Engineer: The site on this YdhG-like domain-containing protein from Betaproteobacteria mixes a helical face, where charged and nonpolar side chains sit together, with neighboring strands and loops. How does a nanobody satisfy the polar groups while covering the greasy ones?

The target is: MQDERIAALLQDISLSSDRLYAIVHAVRRMVLATGDDVTEQVKYGGILFGAPQPFCGVFAYASHVSIEFSHGASLPDEFGLLEGKGKLRRHLKLHGVDDIGTRQLGHYVSLAYASAKP

The starting nanobody is: QVQLVESGGGSVQAGGSLRLSCVASGDTLWIYAMGWFRQAPGKEREGVAALIVRLRRTYYADSVKGRFTVSLDNAKNTVYLQMNSLKPEDTALYYCAAKLEVGRGLLKPKKYDYWGQGTQVTVSA

Predicted structure:
């Protein structure tokens, strides 16, 4: 069940770091609030979000949280904060909850969500 | 497809140390956790130690806590088991295993998807 997999992943993150958990929790709430049609599933050791096609994901590492945008290369990068060298994927690294604001995560999530709509 | 190759087994006297290595190759990006397991003759395979790869969080069987340490070298795709203060009861065939899916049971063999061939550890009294 996806709910049980999400709970297990969040427990593993929480047992590793309160800081990482706080970031993942805040990101998850933000992305789910972007639209009523946003879905989530555990895949590749993180949470993938879709509407219904995947548009971003959140992945916890030992020292940071990475937000991956499936088609990030095609997003307008007004602030120049997107990282990555691939043809399609871009990401943002977050080291604390405050980075959600200072790195404009809401801006990029909104763009990615809008670009995933038919 | 993940391939796992263990090495570093051998014979030591009680109180000695060994370091086992497990080199992972193939589709390793998708590995959630790596585990070390052991099987003594006539016994069931049991979990020894495990590590969640991205988080670097470790788990140990009670029988080895304080004596064994699991670690990871990402650059070499290699997981290690440092075994100190070895006892005759540690004698077993040691296996490296990879778990692809998030889930509980990091020390449960049935939760693991890929396995190595094993390396023998023998501890004499």
């Amino acid at each position: 069940m996806q709910d049980e997999r999400i709970a297990a992943l969040l427990q593993d993150i929480s047992l590793s770091s309160d800081r990482l958990y706080a970031i993942v929790h805040a990101v998850r709430r933000m992305v789910l609030a972007t639209g009523d049609d946003v879905t989530e599933q555990v895949k590749y050791g993180g949470i993938l979000f879709g509407a219904p096609q995947p548009f971003c994901g959140v992945f916890a590492y030992a020292s940071h949280v990475s937000i991956e945008f499936s088609h990030g290369a095609s997003l307008p990068d007004e602030f120049g904060l997107l990282e990555g060298k691939g043809k399609l994927r871009r990401h943002l690294k977050l080291h604390g909850v405050d980075d959600i604001g200072t790195r404009q995560l809401g801006h990029y999530v909104s763009l990615a969500y809008a670009s995933a709509k038919p | 497809q993940v391939q796992l190759v263990e090495s570093g087994g051998g014979s030591v006297q009680a109180g000695g140390s060994l370091r086992l290595s497990c080199v992972a190759s193939g589709d390793t990006l998708w590995i959630y956790a790596m585990g070390w397991f052991r099987q003594a003759p006539g016994k069931e395979r049991e979990g020894v130690a495990a590590l969640i790869v991205r988080l670097r969080r470790t788990y140990y069987a009670d029988s080895v806590k304080g004596r064994f340490t699991v670690s990871l070298d990402n650059a070499k795709n290699t997981v290690y088991l440092q075994m100190n203060s070895l006892k005759p009861e540690d004698t077993a065939l040691y296996y490296c295993a990879a778990k692809l899916e998030v889930g509980r049971g990091l020390l449960k063999p049935k939760k693991y998807d890929y396995w190595g061939q094993g390396t023998q550890v023998t501890v004499s009294a």

Analyst: Every structure and binding effect here is computed, with none measured. Numbering runs sequentially along each chain, without an antibody scheme. Each variant carries one replacement in the nanobody and is compared with the parent, the best design so far.

Engineer: What happens with aspartate in place of Glu101, the CDR3 residue that forms a salt bridge with the target's Arg5?

Analyst: The predicted effect is neutral, so the parent stays. Aspartate keeps the bridge, suggesting that either length of acid can reach this flexible arginine.

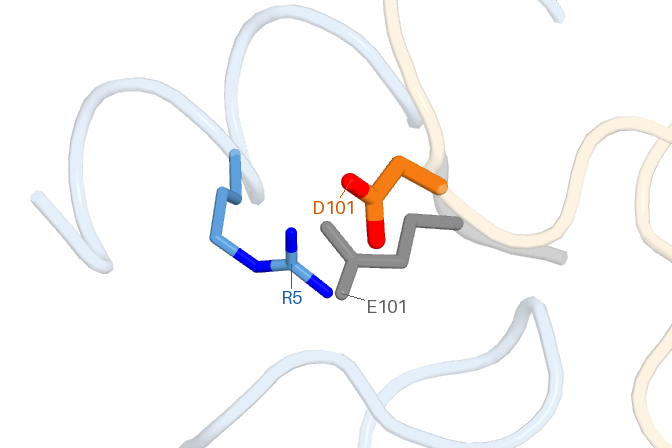
Aspartate in place of Glu101 beside the target's Arg5, with the old side chain gray, the new one orange and target residues blue. Only one of the repeated predictions is pictured each time, with dashes for its possible hydrogen bonds; the text follows the consensus of the predictions, so the two can differ.

Engineer: In CDR2, Leu55 rests against the target's Asp12, Ile13, Ser16 and Ala60. What about isoleucine in place of Leu55?

Analyst: It underperforms badly in silico, and the model cannot place it reliably. Isoleucine is similarly greasy but branches next to the backbone, which may not fit between helix and strand.

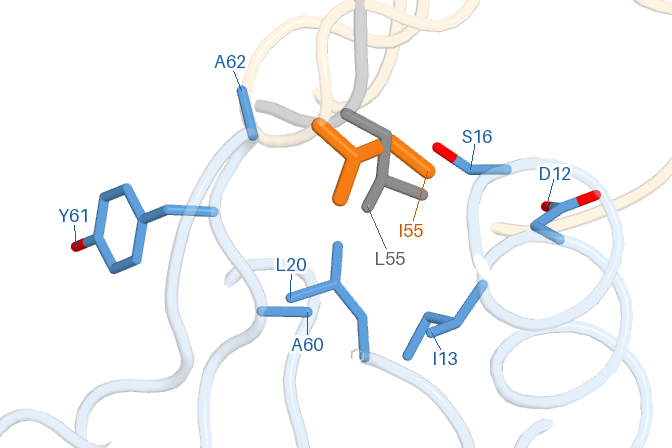
Isoleucine in place of Leu55, with the target's Asp12, Ile13, Ser16 and Ala60.

Engineer: Next door, Arg54 hydrogen-bonds to the target's Tyr44 backbone, lies against Tyr61 and pairs backbones with Ala62. How does isoleucine in place of Arg54 fare?

Analyst: It is far less likely to bind, by the model, and no dependable complex emerges. A short hydrocarbon side chain cannot donate a hydrogen bond to the target's loop, which probably matters.

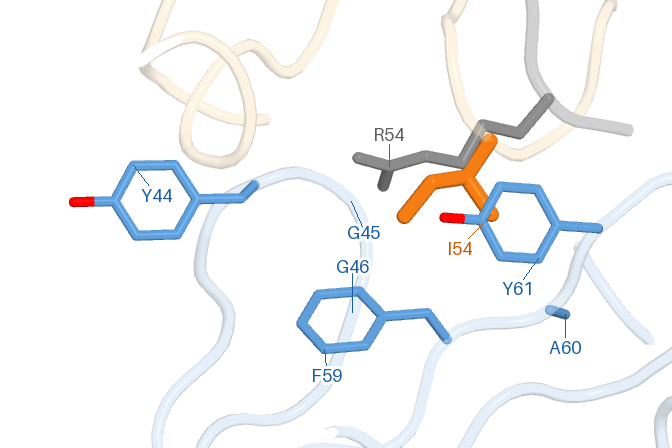
Isoleucine in place of Arg54, with the target's Tyr44, Ala60 and Tyr61.

Engineer: And methionine in place of Leu55, against that same patch of target Asp12, Ile13, Ser16 and Ala60?

Analyst: It runs level with the parent in silico and is not adopted. Methionine exchanges the target's Ser16 for Tyr61 and keeps the rest, while other binder contacts come and go. Like leucine, it is unbranched near the backbone, which may explain why it fits where isoleucine does not.

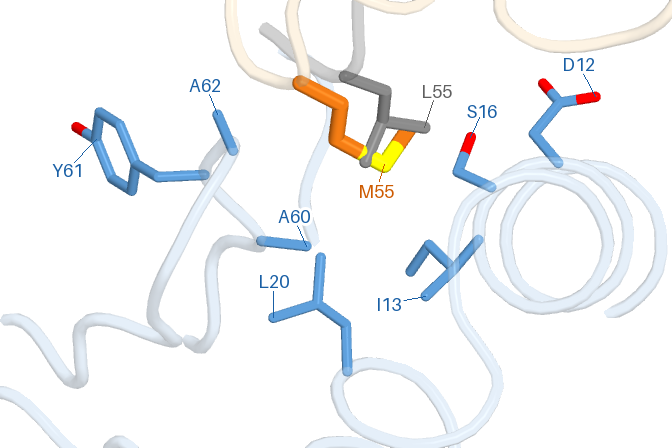
Methionine in place of Leu55, with the target's Asp12, Ile13, Ala60 and Tyr61.

Engineer: Tyr32 in CDR1 hydrogen-bonds to the target's Asp12 and covers Gly45. What does asparagine in place of Tyr32 do?

Analyst: The predicted effect is strongly negative. Asparagine only grazes the target's Gly45 and loses the bond to Asp12, and added contacts from the binder's Arg54 do not compensate. It appears too short to span helix and loop.

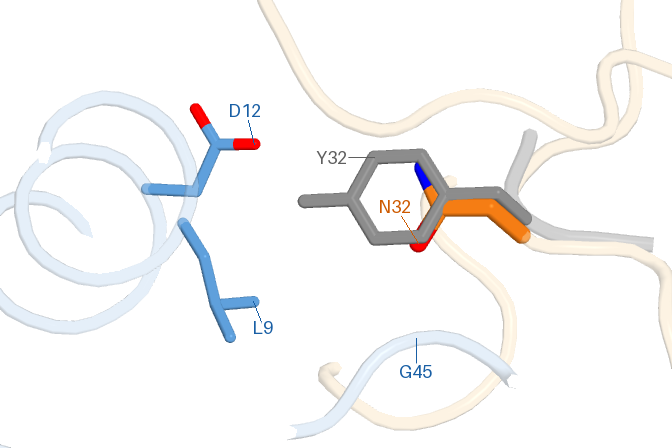
Asparagine in place of Tyr32, with the target's Leu9, Asp12 and Gly45.

Engineer: What about proline in place of Tyr32, between the same two target residues?

Analyst: This variant falls far below the parent in silico, with no trustworthy arrangement. Proline lacks the reach and the hydroxyl, and it may also distort CDR1.

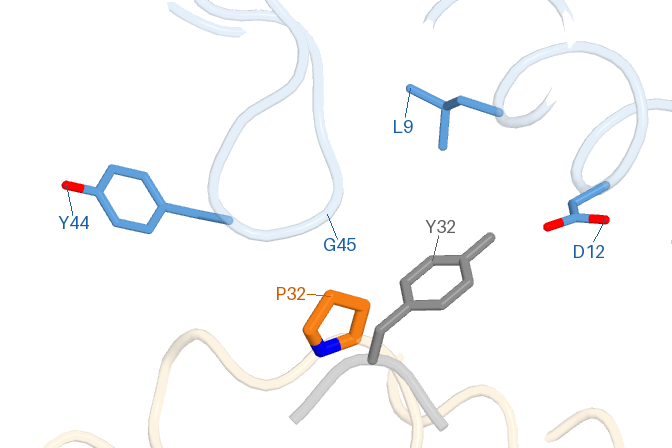
Proline in place of Tyr32, with the target's Asp12, Tyr44 and Gly45.

Engineer: And aspartate in place of Tyr32, the partner of the target's Asp12?

Analyst: By the model, it is much less likely to bind, and its position is unresolved. Besides being short, it would bring a negative charge toward the target's own carboxylate.

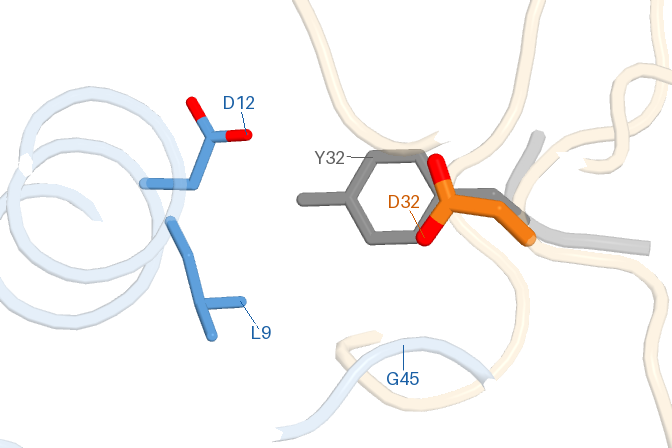
Aspartate in place of Tyr32, with the target's Leu9, Asp12 and Gly45.

Engineer: Tyrosine meets the target's Asp12 through a hydroxyl. How does serine in place of Tyr32 compare?

Analyst: It underperforms severely in silico, again without a settled complex. A hydroxyl alone seems insufficient: the ring probably carries it to the target's Asp12 while covering Gly45.

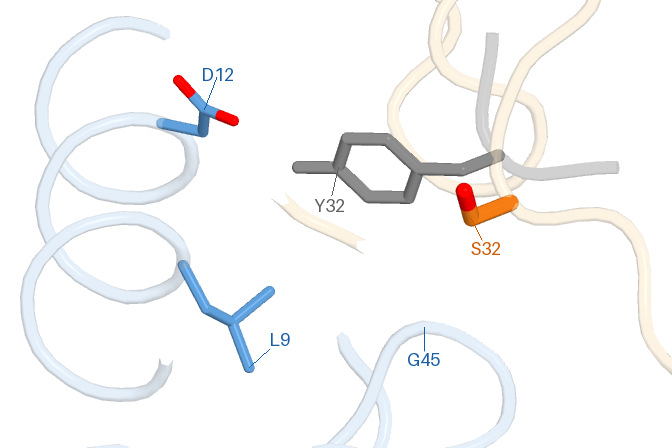
Serine in place of Tyr32, with the target's Leu9, Asp12 and Gly45.

Engineer: What of glutamate in place of Arg54, which touches the target's Tyr44, Tyr61 and Ala62?

Analyst: The predicted effect is heavily negative, and the model finds no convincing placement. A carboxylate cannot donate hydrogen bonds as arginine does, and would likely clash electrostatically with the target's backbone carbonyls.

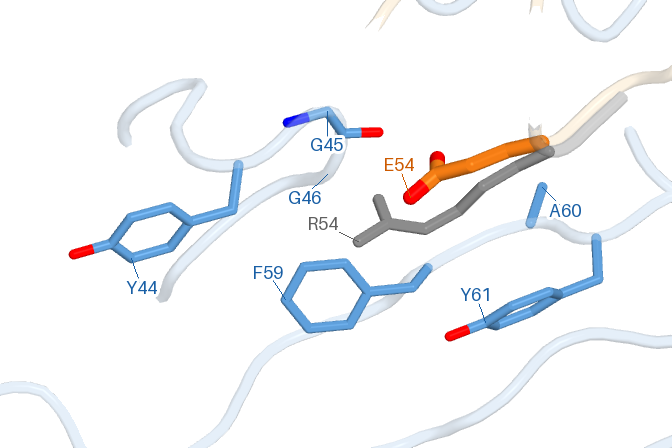
Glutamate in place of Arg54, laid onto the parent's pose, with the target's Tyr44, Gly45 and Tyr61.

Engineer: And glutamine in place of Arg54, at those same contacts?

Analyst: It underperforms in silico, though less drastically. Glutamine keeps the target's Tyr61 and Ala62, but hydrogen-bonds to the backbone of Ala60 instead of Tyr44. A donor seems to preserve the pose, while arginine's length or charge serves it better. The starting design remains the parent.

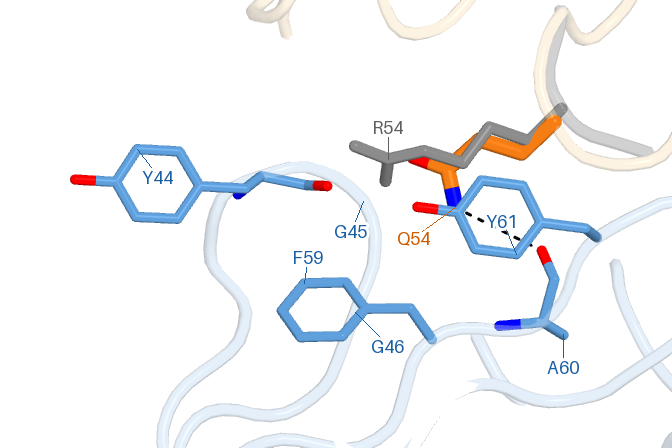
Glutamine in place of Arg54, with the target's Tyr44, Ala60 and Tyr61.

Engineer: Val102 in CDR3 nestles against the target's Ala8, Leu9 and Val42. What happens with phenylalanine in place of Val102?

Analyst: It is about as likely to bind, by the model, so valine stays. The ring keeps those partners and adds the target's Asp12, but the binder's Ile52 and Leu55 lose helix contacts as others form elsewhere. The patch apparently accepts a larger hydrophobe without rewarding it.

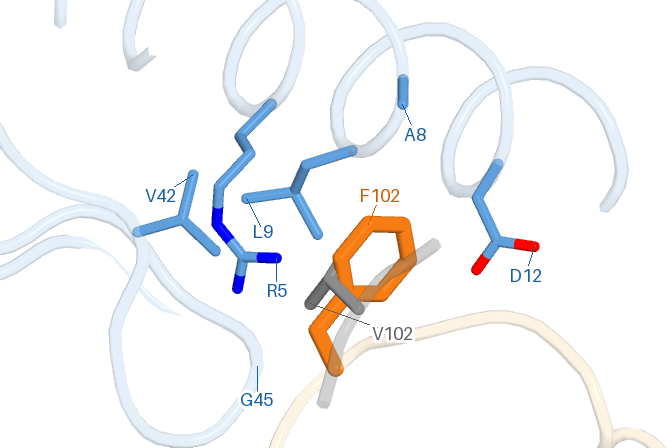
Phenylalanine in place of Val102, with the target's Ala8, Leu9, Asp12 and Val42.

Engineer: Arg104, also in CDR3, hydrogen-bonds to the target's Gln11. What about phenylalanine in place of Arg104?

Analyst: This variant outperforms the parent in silico and takes over that role. The ring lies along the target's Glu4, Ala7, Ala8 and Gln11. Small alanines leave a flat helical surface, and covering it is plausibly worth more than an exposed hydrogen bond. The binder's Tyr32 also gains the target's Leu9, while its Tyr59 bonds to Asp12 and touches Leu15.

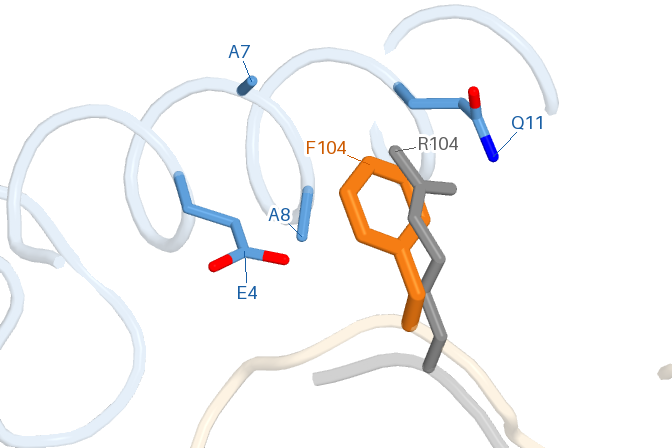
Phenylalanine in place of Arg104, with the target's Glu4, Ala7, Ala8 and Gln11.

Engineer: In this parent, Val102 contacts the target's Gly45 as well as Ala8, Leu9 and Val42. How does lysine in place of Val102 fare?

Analyst: The model rates it far less likely to bind and gives no reliable pose. Burying a charge in this nonpolar patch is probably costly.

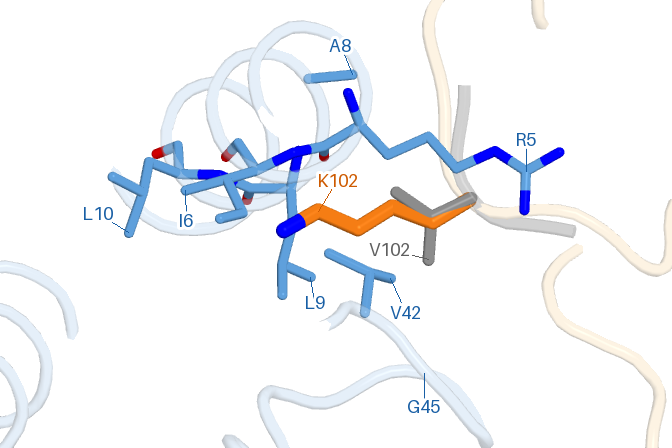
Lysine in place of Val102, laid onto the parent's pose, with the target's Ala8, Leu9, Val42 and Gly45.

Engineer: And threonine in place of Val102, against the same four target residues?

Analyst: The predicted effect is sharply negative. Threonine keeps the target's Leu9, Val42 and Gly45 but loses Ala8, and the binder's Phe104 slips off Gln11. Since threonine is nearly valine's shape and phenylalanine is tolerated, polarity is the likely problem.

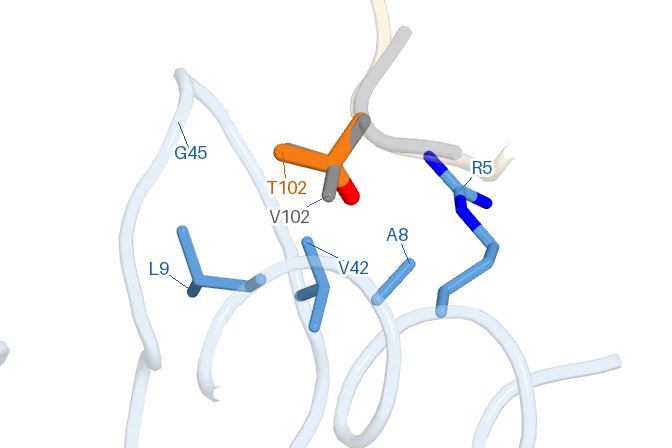
Threonine in place of Val102, with the target's Ala8, Leu9, Val42 and Gly45.

Engineer: Leu106 in CDR3 just brushes the target's Asp12. What does asparagine in place of Leu106 do?

Analyst: The predicted effect is positive, and it joins Phe104 in the new parent. Asparagine hydrogen-bonds to the target's Asp12. A partly enclosed carboxylate needs donors to replace lost water, which probably makes an amide more useful than leucine.

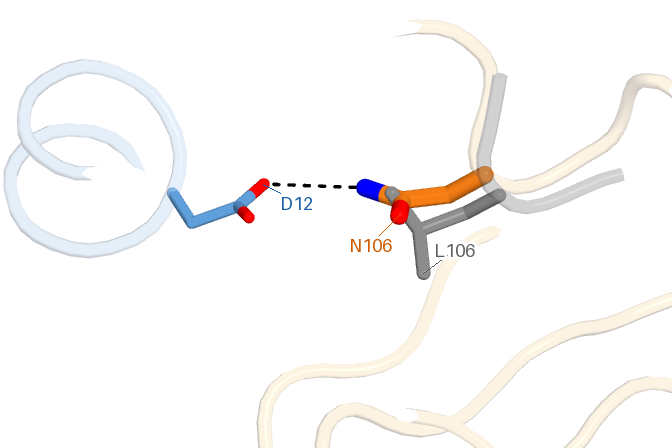
Asparagine in place of Leu106, with the target's Asp12.

Engineer: Arg57 in CDR2 hydrogen-bonds to the target's Leu15 backbone and leans on Leu15 and Ser16. What about histidine in place of Arg57?

Analyst: It is more likely to bind, by the model, and is carried forward. Histidine touches both residues but loses the hydrogen bond, so the contacts do not explain the gain. A compact ring may simply cost less to immobilize.

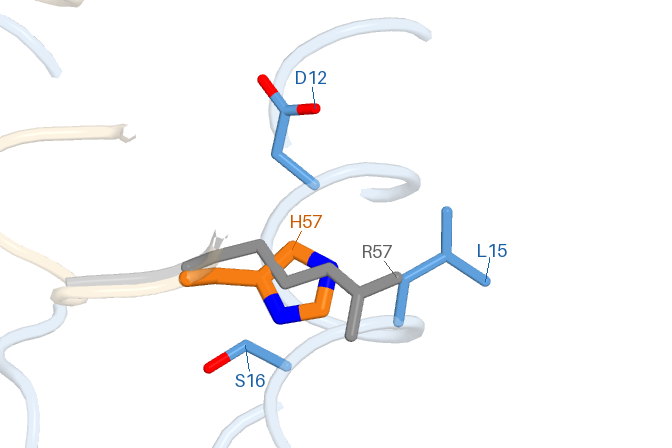
Histidine in place of Arg57, with the target's Asp12, Leu15 and Ser16.

Engineer: Which design is best overall?

Analyst: The one combining Phe104, Asn106 and His57. It far outperforms the starting nanobody in silico, with a confidently modelled interface.

Its sequence is: QVQLVESGGGSVQAGGSLRLSCVASGDTLWIYAMGWFRQAPGKEREGVAALIVRLRHTYYADSVKGRFTVSLDNAKNTVYLQMNSLKPEDTALYYCAAKLEVGFGNLKPKKYDYWGQGTQVTVSA

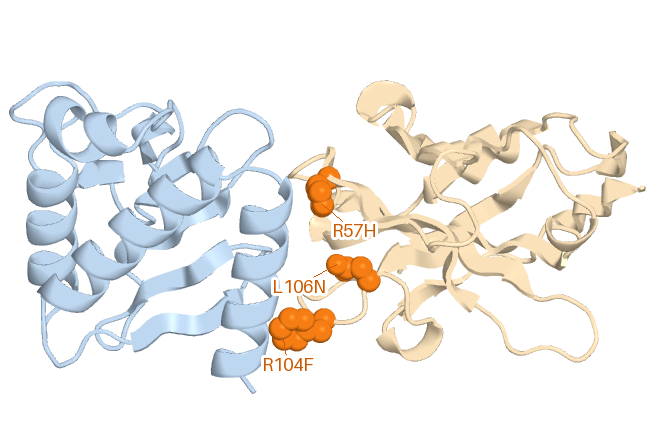
The final complex, with the target pale blue, the binder pale orange and the side chains that differ from the start as orange spheres.

Engineer: So what does this target want from a binder?

Analyst: The predictions favor hydrogen-bond donors around the target's Asp12, supplied by the binder's Tyr32, Tyr59 and Asn106, and a long donor, Arg54, reaching the backbone of the target's Tyr44 and Gly45. They favor nonpolar cover nearby: leucine or methionine at binder position 55, valine or phenylalanine at 102, and an aromatic ring at 104 over the helix's alanines. Histidine suits position 57, and either acid at 101 pairs with the target's Arg5. They disfavor small residues at 32, giving up arginine at 54, branching next to the backbone at 55, and polar or charged side chains at 102.